# Minibinder mutations against a bacterial thermonuclease family protein

Target sequence: MLKRFVVCLIALLAFTHPAGADFRSYAVVQDDASLLIRNTIVRLYGIYIPDPSLYCGRNLRPSFCGNRAAVALNFKIQGFVTCREMGSYNDGSISAVCWAGRSNFDDGVDLGAYLVREGLALAGPDAPFEYRALERIAQANGLGIWGFQVDSFRPAPRF

Starting binder sequence: SEEELKRRFRMNLEVLKEFVAFLDRLEPRLNKKDKKLYKELKEFIKEVEKSGDPYSPELKKKIEKLLPKAVKSAADLREMQFAEKKKAQ

Predicted complex (target, then binder):
Amino acid sequence: MLKRFVVCLIALLAFTHPAGADFRSYAVVQDDASLLIRNTIVRLYGIYIPDPSLYCGRNLRPSFCGNRAAVALNFKIQGFVTCREMGSYNDGSISAVCWAGRSNFDDGVDLGAYLVREGLALAGPDAPFEYRALERIAQANGLGIWGFQVDSFRPAPRF
Amino acid sequence: SEEELKRRFRMNLEVLKEFVAFLDRLEPRLNKKDKKLYKELKEFIKEVEKSGDPYSPELKKKIEKLLPKAVKSAADLREMQFAEKKKAQ
Repeated sequence: MLKRFVVCLIALLAFTHPAGADFRSYAVVQDDASLLIRNTIVRLYGIYIPDPSLYCGRNLRPSFCGNRAAVALNFKIQGFVTCREMGSYNDGSISAVCWAGRSNFDDGVDLGAYLVREGLALAGPDAPFEYRALERIAQANGLGIWGFQVDSFRPAPRF
Repeated sequence: SEEELKRRFRMNLEVLKEFVAFLDRLEPRLNKKDKKLYKELKEFIKEVEKSGDPYSPELKKKIEKLLPKAVKSAADLREMQFAEKKKAQ
């Protein structure tokens, strides 16, 4: 009873947003790890993907400067993605949670969570709890970008 | 190093405490699975607070098992909220 009441309150507070229905489409991974879906750029909700130039070419391992998040997404996405629009940006792109392999029988892989879990993205200030938890786990295990000096990857606090 | 391992444990413990605080607000409404996890997390946090050696191998092993459960539970709760909103439409 109260779970439905809480959900109703959340829905009322978000009443100005279009009702978010999941949509399924082919996605083309862009070099910056955004997804091109039906002529719209989709940015994964709740994450920040550091610019590779922040650590590329500086006394680090061989100058592999490709966006590692984009490479990981290309390997993870094998056909359709399922996305849920969360908002939009001024440049016409949208923010969305997207899954690979989601169906009635498989929850699929949340792509934002996957990148954060692998240390290929940071949780943004409005990220869901699970993204922040995955980031702390990835950081604790030294995964991905957390294998380098991390202060240069996290942007200055801003709101 | 030992200092890094302690920092990792403290960071992970704070994640669990934040999740417990979130579940505190939902407690009588939690399903059976999440209510069990909620009790398990509170007991673990109490165990850590009473421990003279909070960085013991046993506590490290427990927190490493609990974190994925908390992450999964948070994702499931978010999906349940979405499903309930969709059904109300």

All structures and binding effects described here are computed predictions, not laboratory measurements.

## Phenylalanine 82 to leucine

The starting binder is the first template, the best design so far against which a mutant is compared. Its Phe82, in helix 3, rests against target Gly20, Asp22 and Arg84. Modelled with the target, the leucine mutant is seemingly a much weaker binder. It has no reliable placement, perhaps because leucine cannot replace the ring's broad surface.

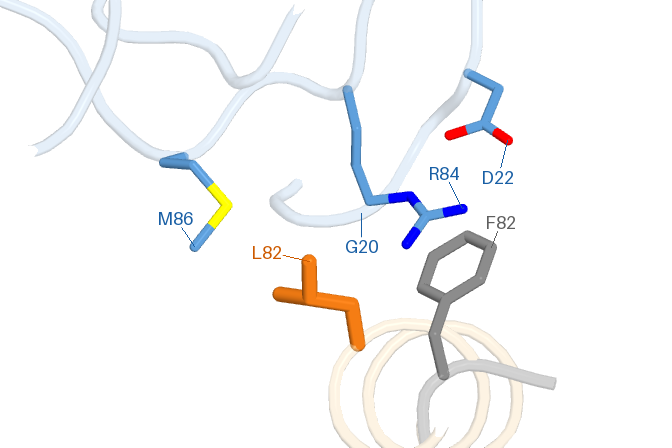
Phenylalanine 82 to leucine near target Gly20, Asp22 and Arg84, with the old side chain gray, the new orange and target residues blue. These views use one predicted model apiece and draw its polar contacts as dashes; the description keeps to bonds found in a majority of the models.

## Valine 15 to tryptophan, arginine 29 to isoleucine

In helix 1, Val15 touches target Ala133 and Arg136, while Arg29 has no lasting contact. Predicted engagement drops far below the template's. The complex is uncertain. Tryptophan may crowd the target's helix, though neither mutation is tested alone.

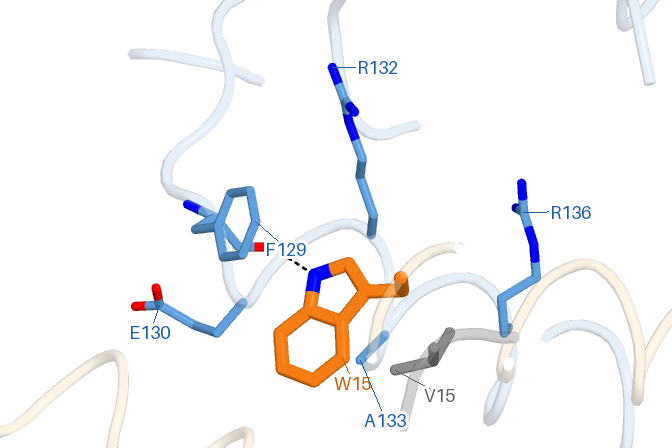
Valine 15 to tryptophan near target Phe129, Ala133 and Arg136.

## Arginine 29 to phenylalanine, leucine 30 to asparagine

Neither Arg29 nor Leu30, in the loop after helix 1, holds onto the target. Checked computationally, the pair looks like a wash, and the template stays. The new residues also lack steady contacts, which may explain the tolerance. Elsewhere, binder Ala75 settles against target Glu130.

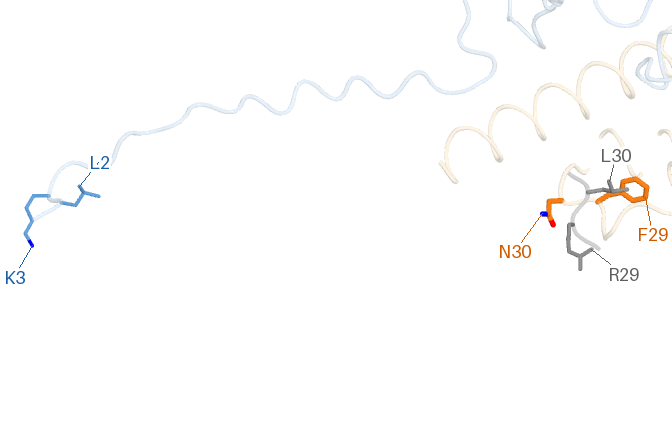
Arginine 29 to phenylalanine and leucine 30 to asparagine, with target Leu2 and Lys3.

## Arginine 8 to serine, alanine 74 to asparagine

Arg8, in helix 1, lies against target Ala140 and hydrogen-bonds to its backbone. Ala74, in helix 3, grazes target Phe129 and Glu130. Predicted affinity is sharply down, with no dependable binding position. Serine may be too short, asparagine too bulky, or both.

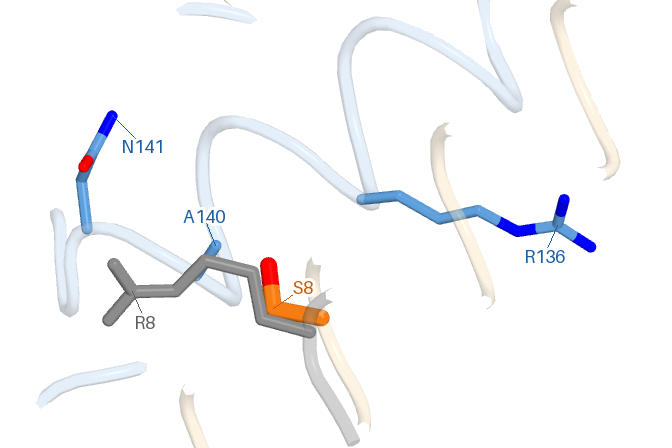
Arginine 8 to serine near target Arg136, Ala140 and Asn141.

## Alanine 75 to serine

Ala75, in helix 3, just brushes target Glu130. Carrying serine, the binder is expected to attach less firmly. Its placement becomes uncertain. So light a contact explains little, though serine generally favors helices less than alanine does.

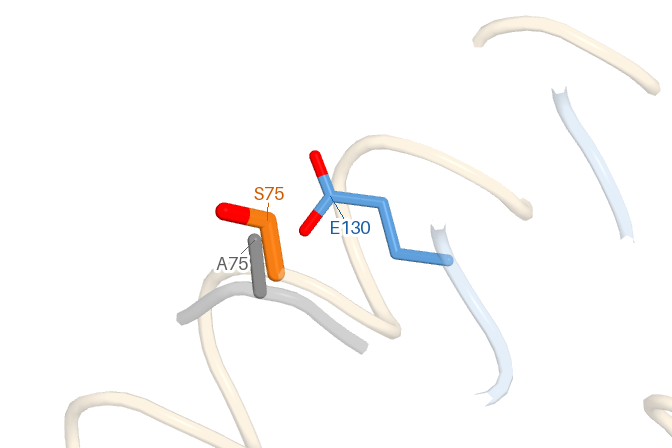
Alanine 75 to serine beside target Glu130.

## Glutamate 79 to leucine, glutamate 84 to glutamine

In helix 3, Glu79 forms salt bridges with target Arg84 and Arg102, while binder Glu84 has no regular partner. When both mutations go in, predicted affinity falls steeply. No convincing complex emerges. Losing Glu79's charge is the likelier cause, though the pair cannot establish that.

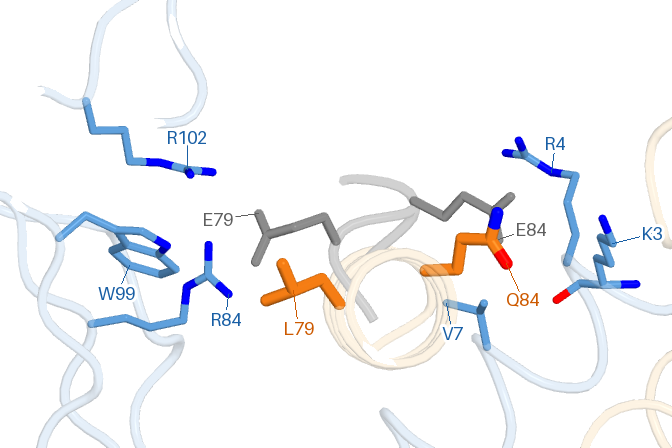
Glutamate 79 to leucine and glutamate 84 to glutamine, overlaid on the template's pose, with target Lys3, Arg84 and Arg102.

## Glutamate 79 to tyrosine

Here only Glu79, the partner of target Arg84 and Arg102, changes. The modelled mutant appears to be a far weaker binder and has no settled position. A neutral ring presumably cannot substitute for a carboxylate beside these arginines.

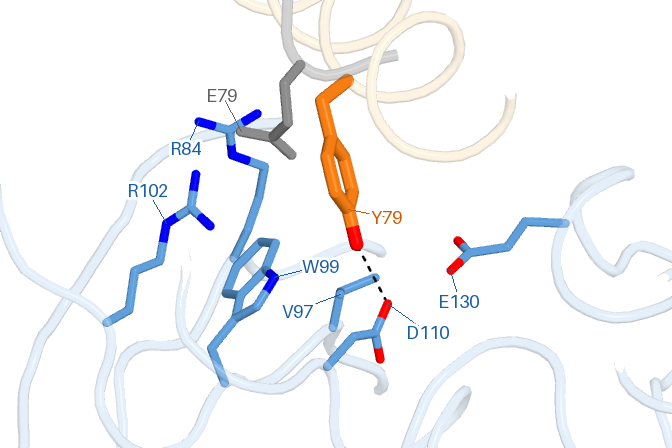
Glutamate 79 to tyrosine near target Arg84, Trp99 and Arg102.

## Arginine 29 to tyrosine, arginine 78 to histidine

Arg29 makes no steady contact, but Arg78, in helix 3, leans on target Pro128 and forms a salt bridge with Glu130. Computed engagement is greatly reduced, and the arrangement is unreliable. Position 29 accepted a ring earlier, so suspicion falls on the shorter, mostly neutral histidine, without proof.

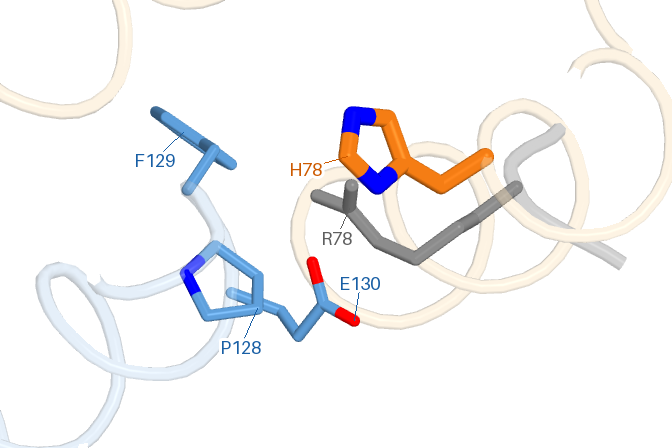
Arginine 78 to histidine, overlaid on the template's pose, near target Pro128, Phe129 and Glu130.

## Glutamate 79 to aspartate

This mutation keeps the charge facing target Arg84 and Arg102 but shortens the side chain by one carbon. In the model it looks like a major downgrade, with no trustworthy fit. The position apparently needs glutamate's reach as well as its charge.

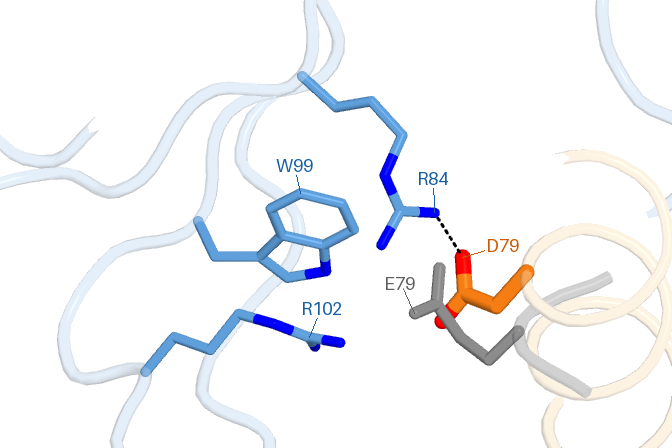
Glutamate 79 to aspartate near target Arg84, Trp99 and Arg102.

## Glutamate 4 to lysine, glutamine 81 to glutamate

Neither Glu4 in helix 1 nor Gln81 in helix 3 consistently touches the target. Predicted affinity is up, and this mutant becomes the template. The binder shifts on the target, but neither new residue finds a steady partner, so the contacts do not explain the gain or show which mutation supplies it.

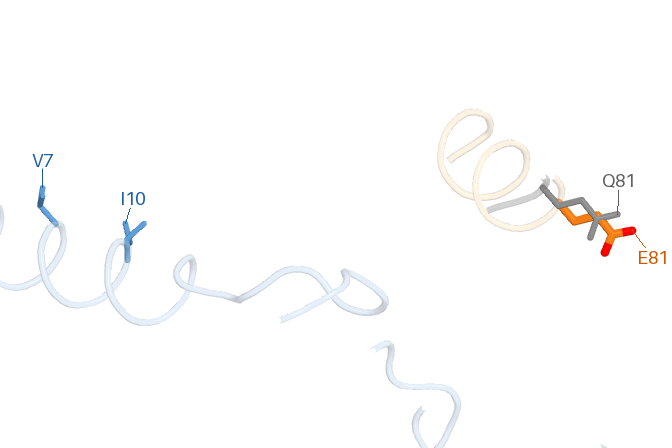
Glutamine 81 to glutamate, with target Val7 and Ile10.

## Lysine 72 to glutamate

In the new template, Lys72 of helix 3 forms a salt bridge with target Asp107. With glutamate there, the binder is expected to hold less firmly. The bridge disappears and nothing replaces it, probably because the like charges repel.

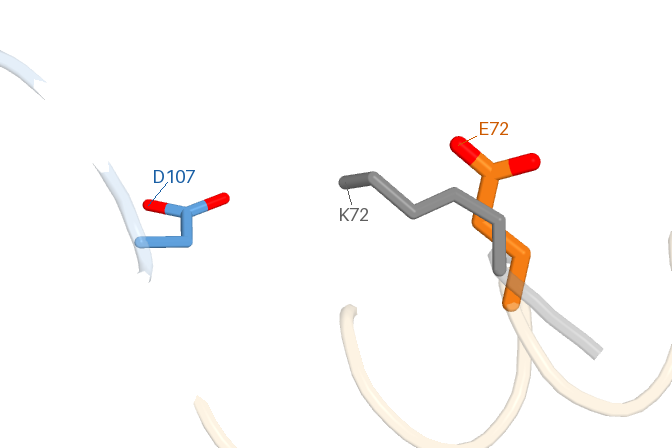
Lysine 72 to glutamate near target Asp107.

## Methionine 11 to glutamine, alanine 75 to leucine

Met11, in helix 1, now lies against target Gln139 and Ala140, and Ala75 against target Glu130. With both mutations, computed affinity drops heavily and the placement is doubtful. Glutamine may weaken nonpolar packing, or leucine may overfill a tight space; the effects cannot be separated.

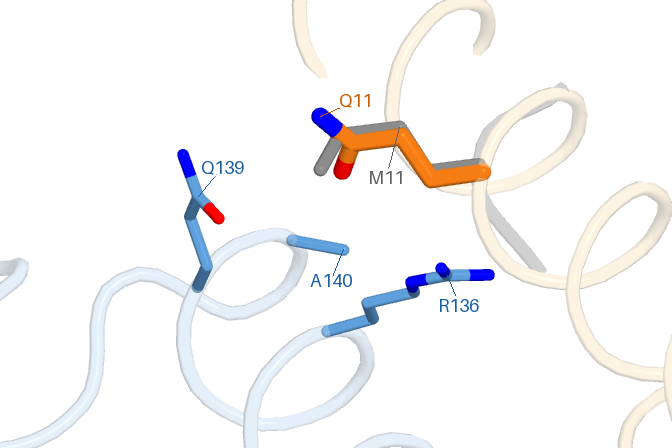
Methionine 11 to glutamine, overlaid on the template's pose, near target Arg136, Gln139 and Ala140.

## Valine 71 to threonine

Val71, in helix 3, touches target Leu134. In the modelled complex, the threonine mutant seems a much weaker binder and lacks a clear position. Threonine is about valine's size, so the likely problem is its hydroxyl on a hydrophobic patch.

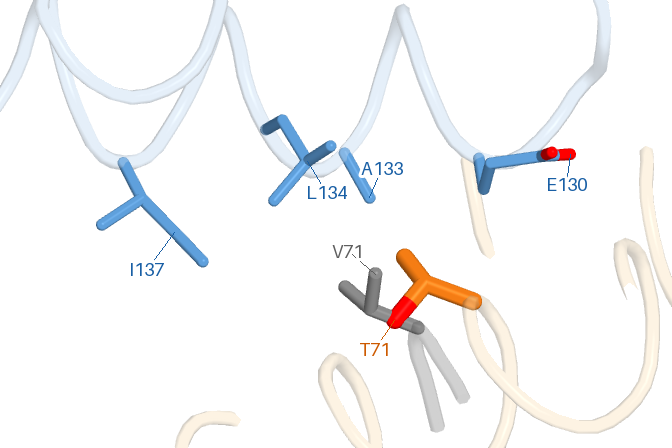
Valine 71 to threonine near target Ala133, Leu134 and Ile137.

## Glutamate 79 to tryptophan

Glu79 still pairs with target Arg84 and Arg102 in this template. With tryptophan, predicted engagement is far lower and no credible complex forms. As with the other replacements, the likely cause is losing a negative charge at the right distance.

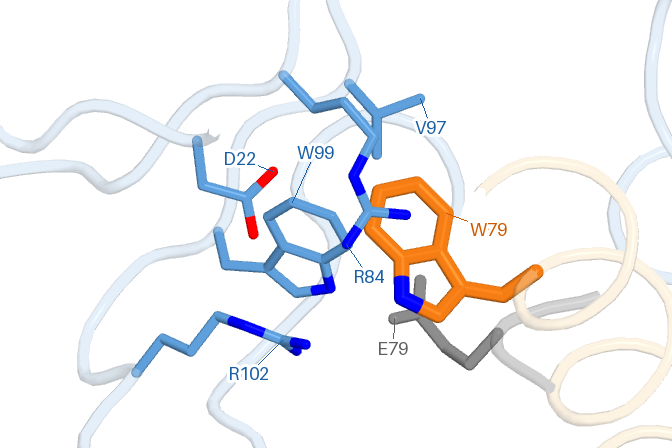
Glutamate 79 to tryptophan, overlaid on the template's pose, near target Arg84, Trp99 and Arg102.

## Valine 71 to leucine

This mutation lengthens the nonpolar side chain that meets target Leu134. Computationally it looks like a large upgrade, and it becomes the template. Leu71 packs against target Ile137 instead, and the binder shifts. Binder Met11 gains contact with Ile137, Phe22 with Phe129, and Arg78 with Asp110. Binder Arg8 loses its packing on Ala140, Met11 on Gln139, and Val15 on Ala133. Leucine's reach probably allows a better hydrophobic fit against the target's helix.

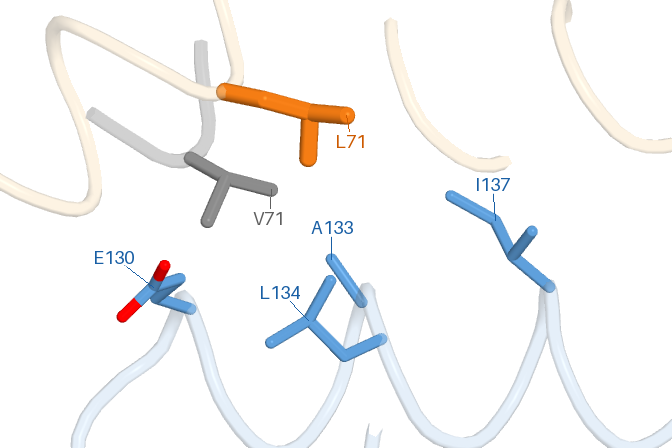
Valine 71 to leucine near target Ala133, Leu134 and Ile137.

## Valine 15 to isoleucine

Val15 now rests against target Arg136. For the isoleucine mutant, predicted affinity is down. Ile15 touches target Phe129, Ala133, Arg136 and Ile137. Binder Leu71 trades Ile137 for Glu130, and binder Glu18 and Phe22 lose Phe129, although Lys72 bridges to target Asp107 and Phe82 meets target Arg84. The extra bulk seems to displace more useful packing, which would also fit the earlier tryptophan result.

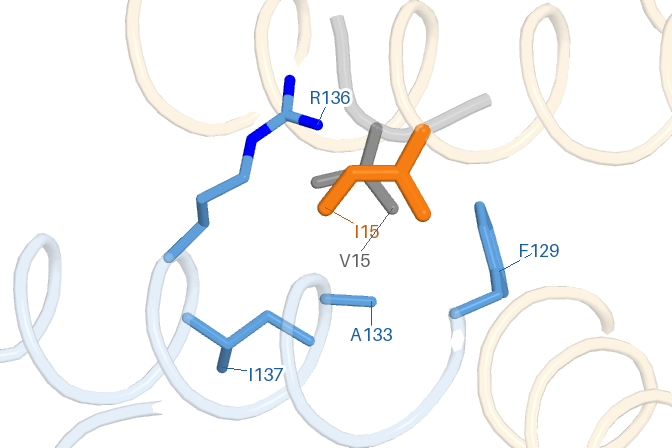
Valine 15 to isoleucine near target Phe129, Ala133, Arg136 and Ile137.

## Alanine 74 to lysine

Ala74 now sits against target Phe129 and Glu130. Carrying lysine, the binder is expected to attach far less firmly, and its position is unresolved. Despite the nearby acid, there is probably too little room, as may also be true for asparagine.

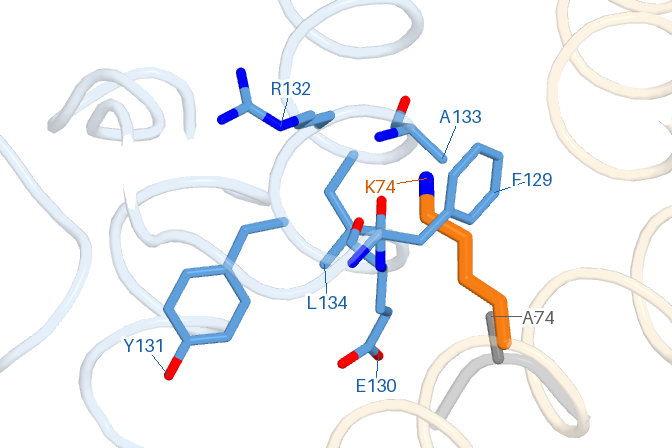
Alanine 74 to lysine, overlaid on the template's pose, near target Phe129, Glu130 and Ala133.

## The final design and what the target wants

The best design carries glutamate 4 to lysine, glutamine 81 to glutamate and valine 71 to leucine. It is predicted to bind far better than the starting binder, with a confidently modelled interface.

Final sequence: SEEKLKRRFRMNLEVLKEFVAFLDRLEPRLNKKDKKLYKELKEFIKEVEKSGDPYSPELKKKIEKLLPKALKSAADLREMEFAEKKKAQ

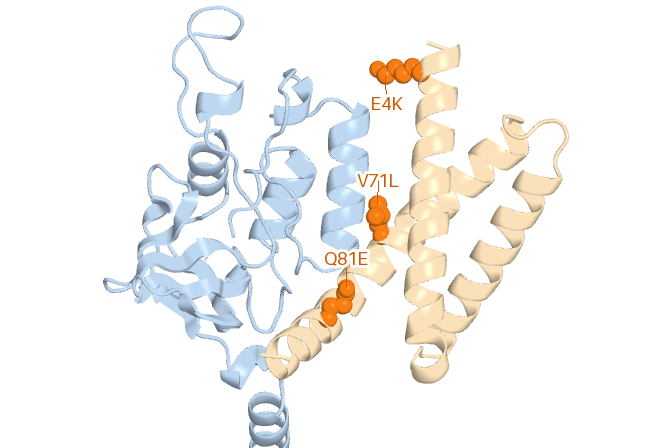
The final complex, with the target pale blue, the binder pale orange and side chains that differ from the start as orange spheres.

The predictions favor nonpolar packing along the target's helix: binder Leu71 and Met11 on Ile137, and Phe19 and Phe22 on Phe129. Binder Phe82 appears to need its ring, which ends up against target Tyr45, Met86, Val97 and Pro128.

They also favor matched charges, above all binder Glu79 with target Arg84 and Arg102. Binder Arg78 pairs with Asp110 and Glu130, Glu18 with Arg136, and Lys85 with Asp126, though none of these is mutated alone. Binder Glu81 finally hydrogen-bonds to the backbone of target Phe129.

Small residues are preferred at close approaches, with valine at binder position 15 and alanine at 74 and 75. The predictions argue against extra bulk there, serine at 75, a polar residue at 71, an acid at 72 and every tested replacement of Glu79.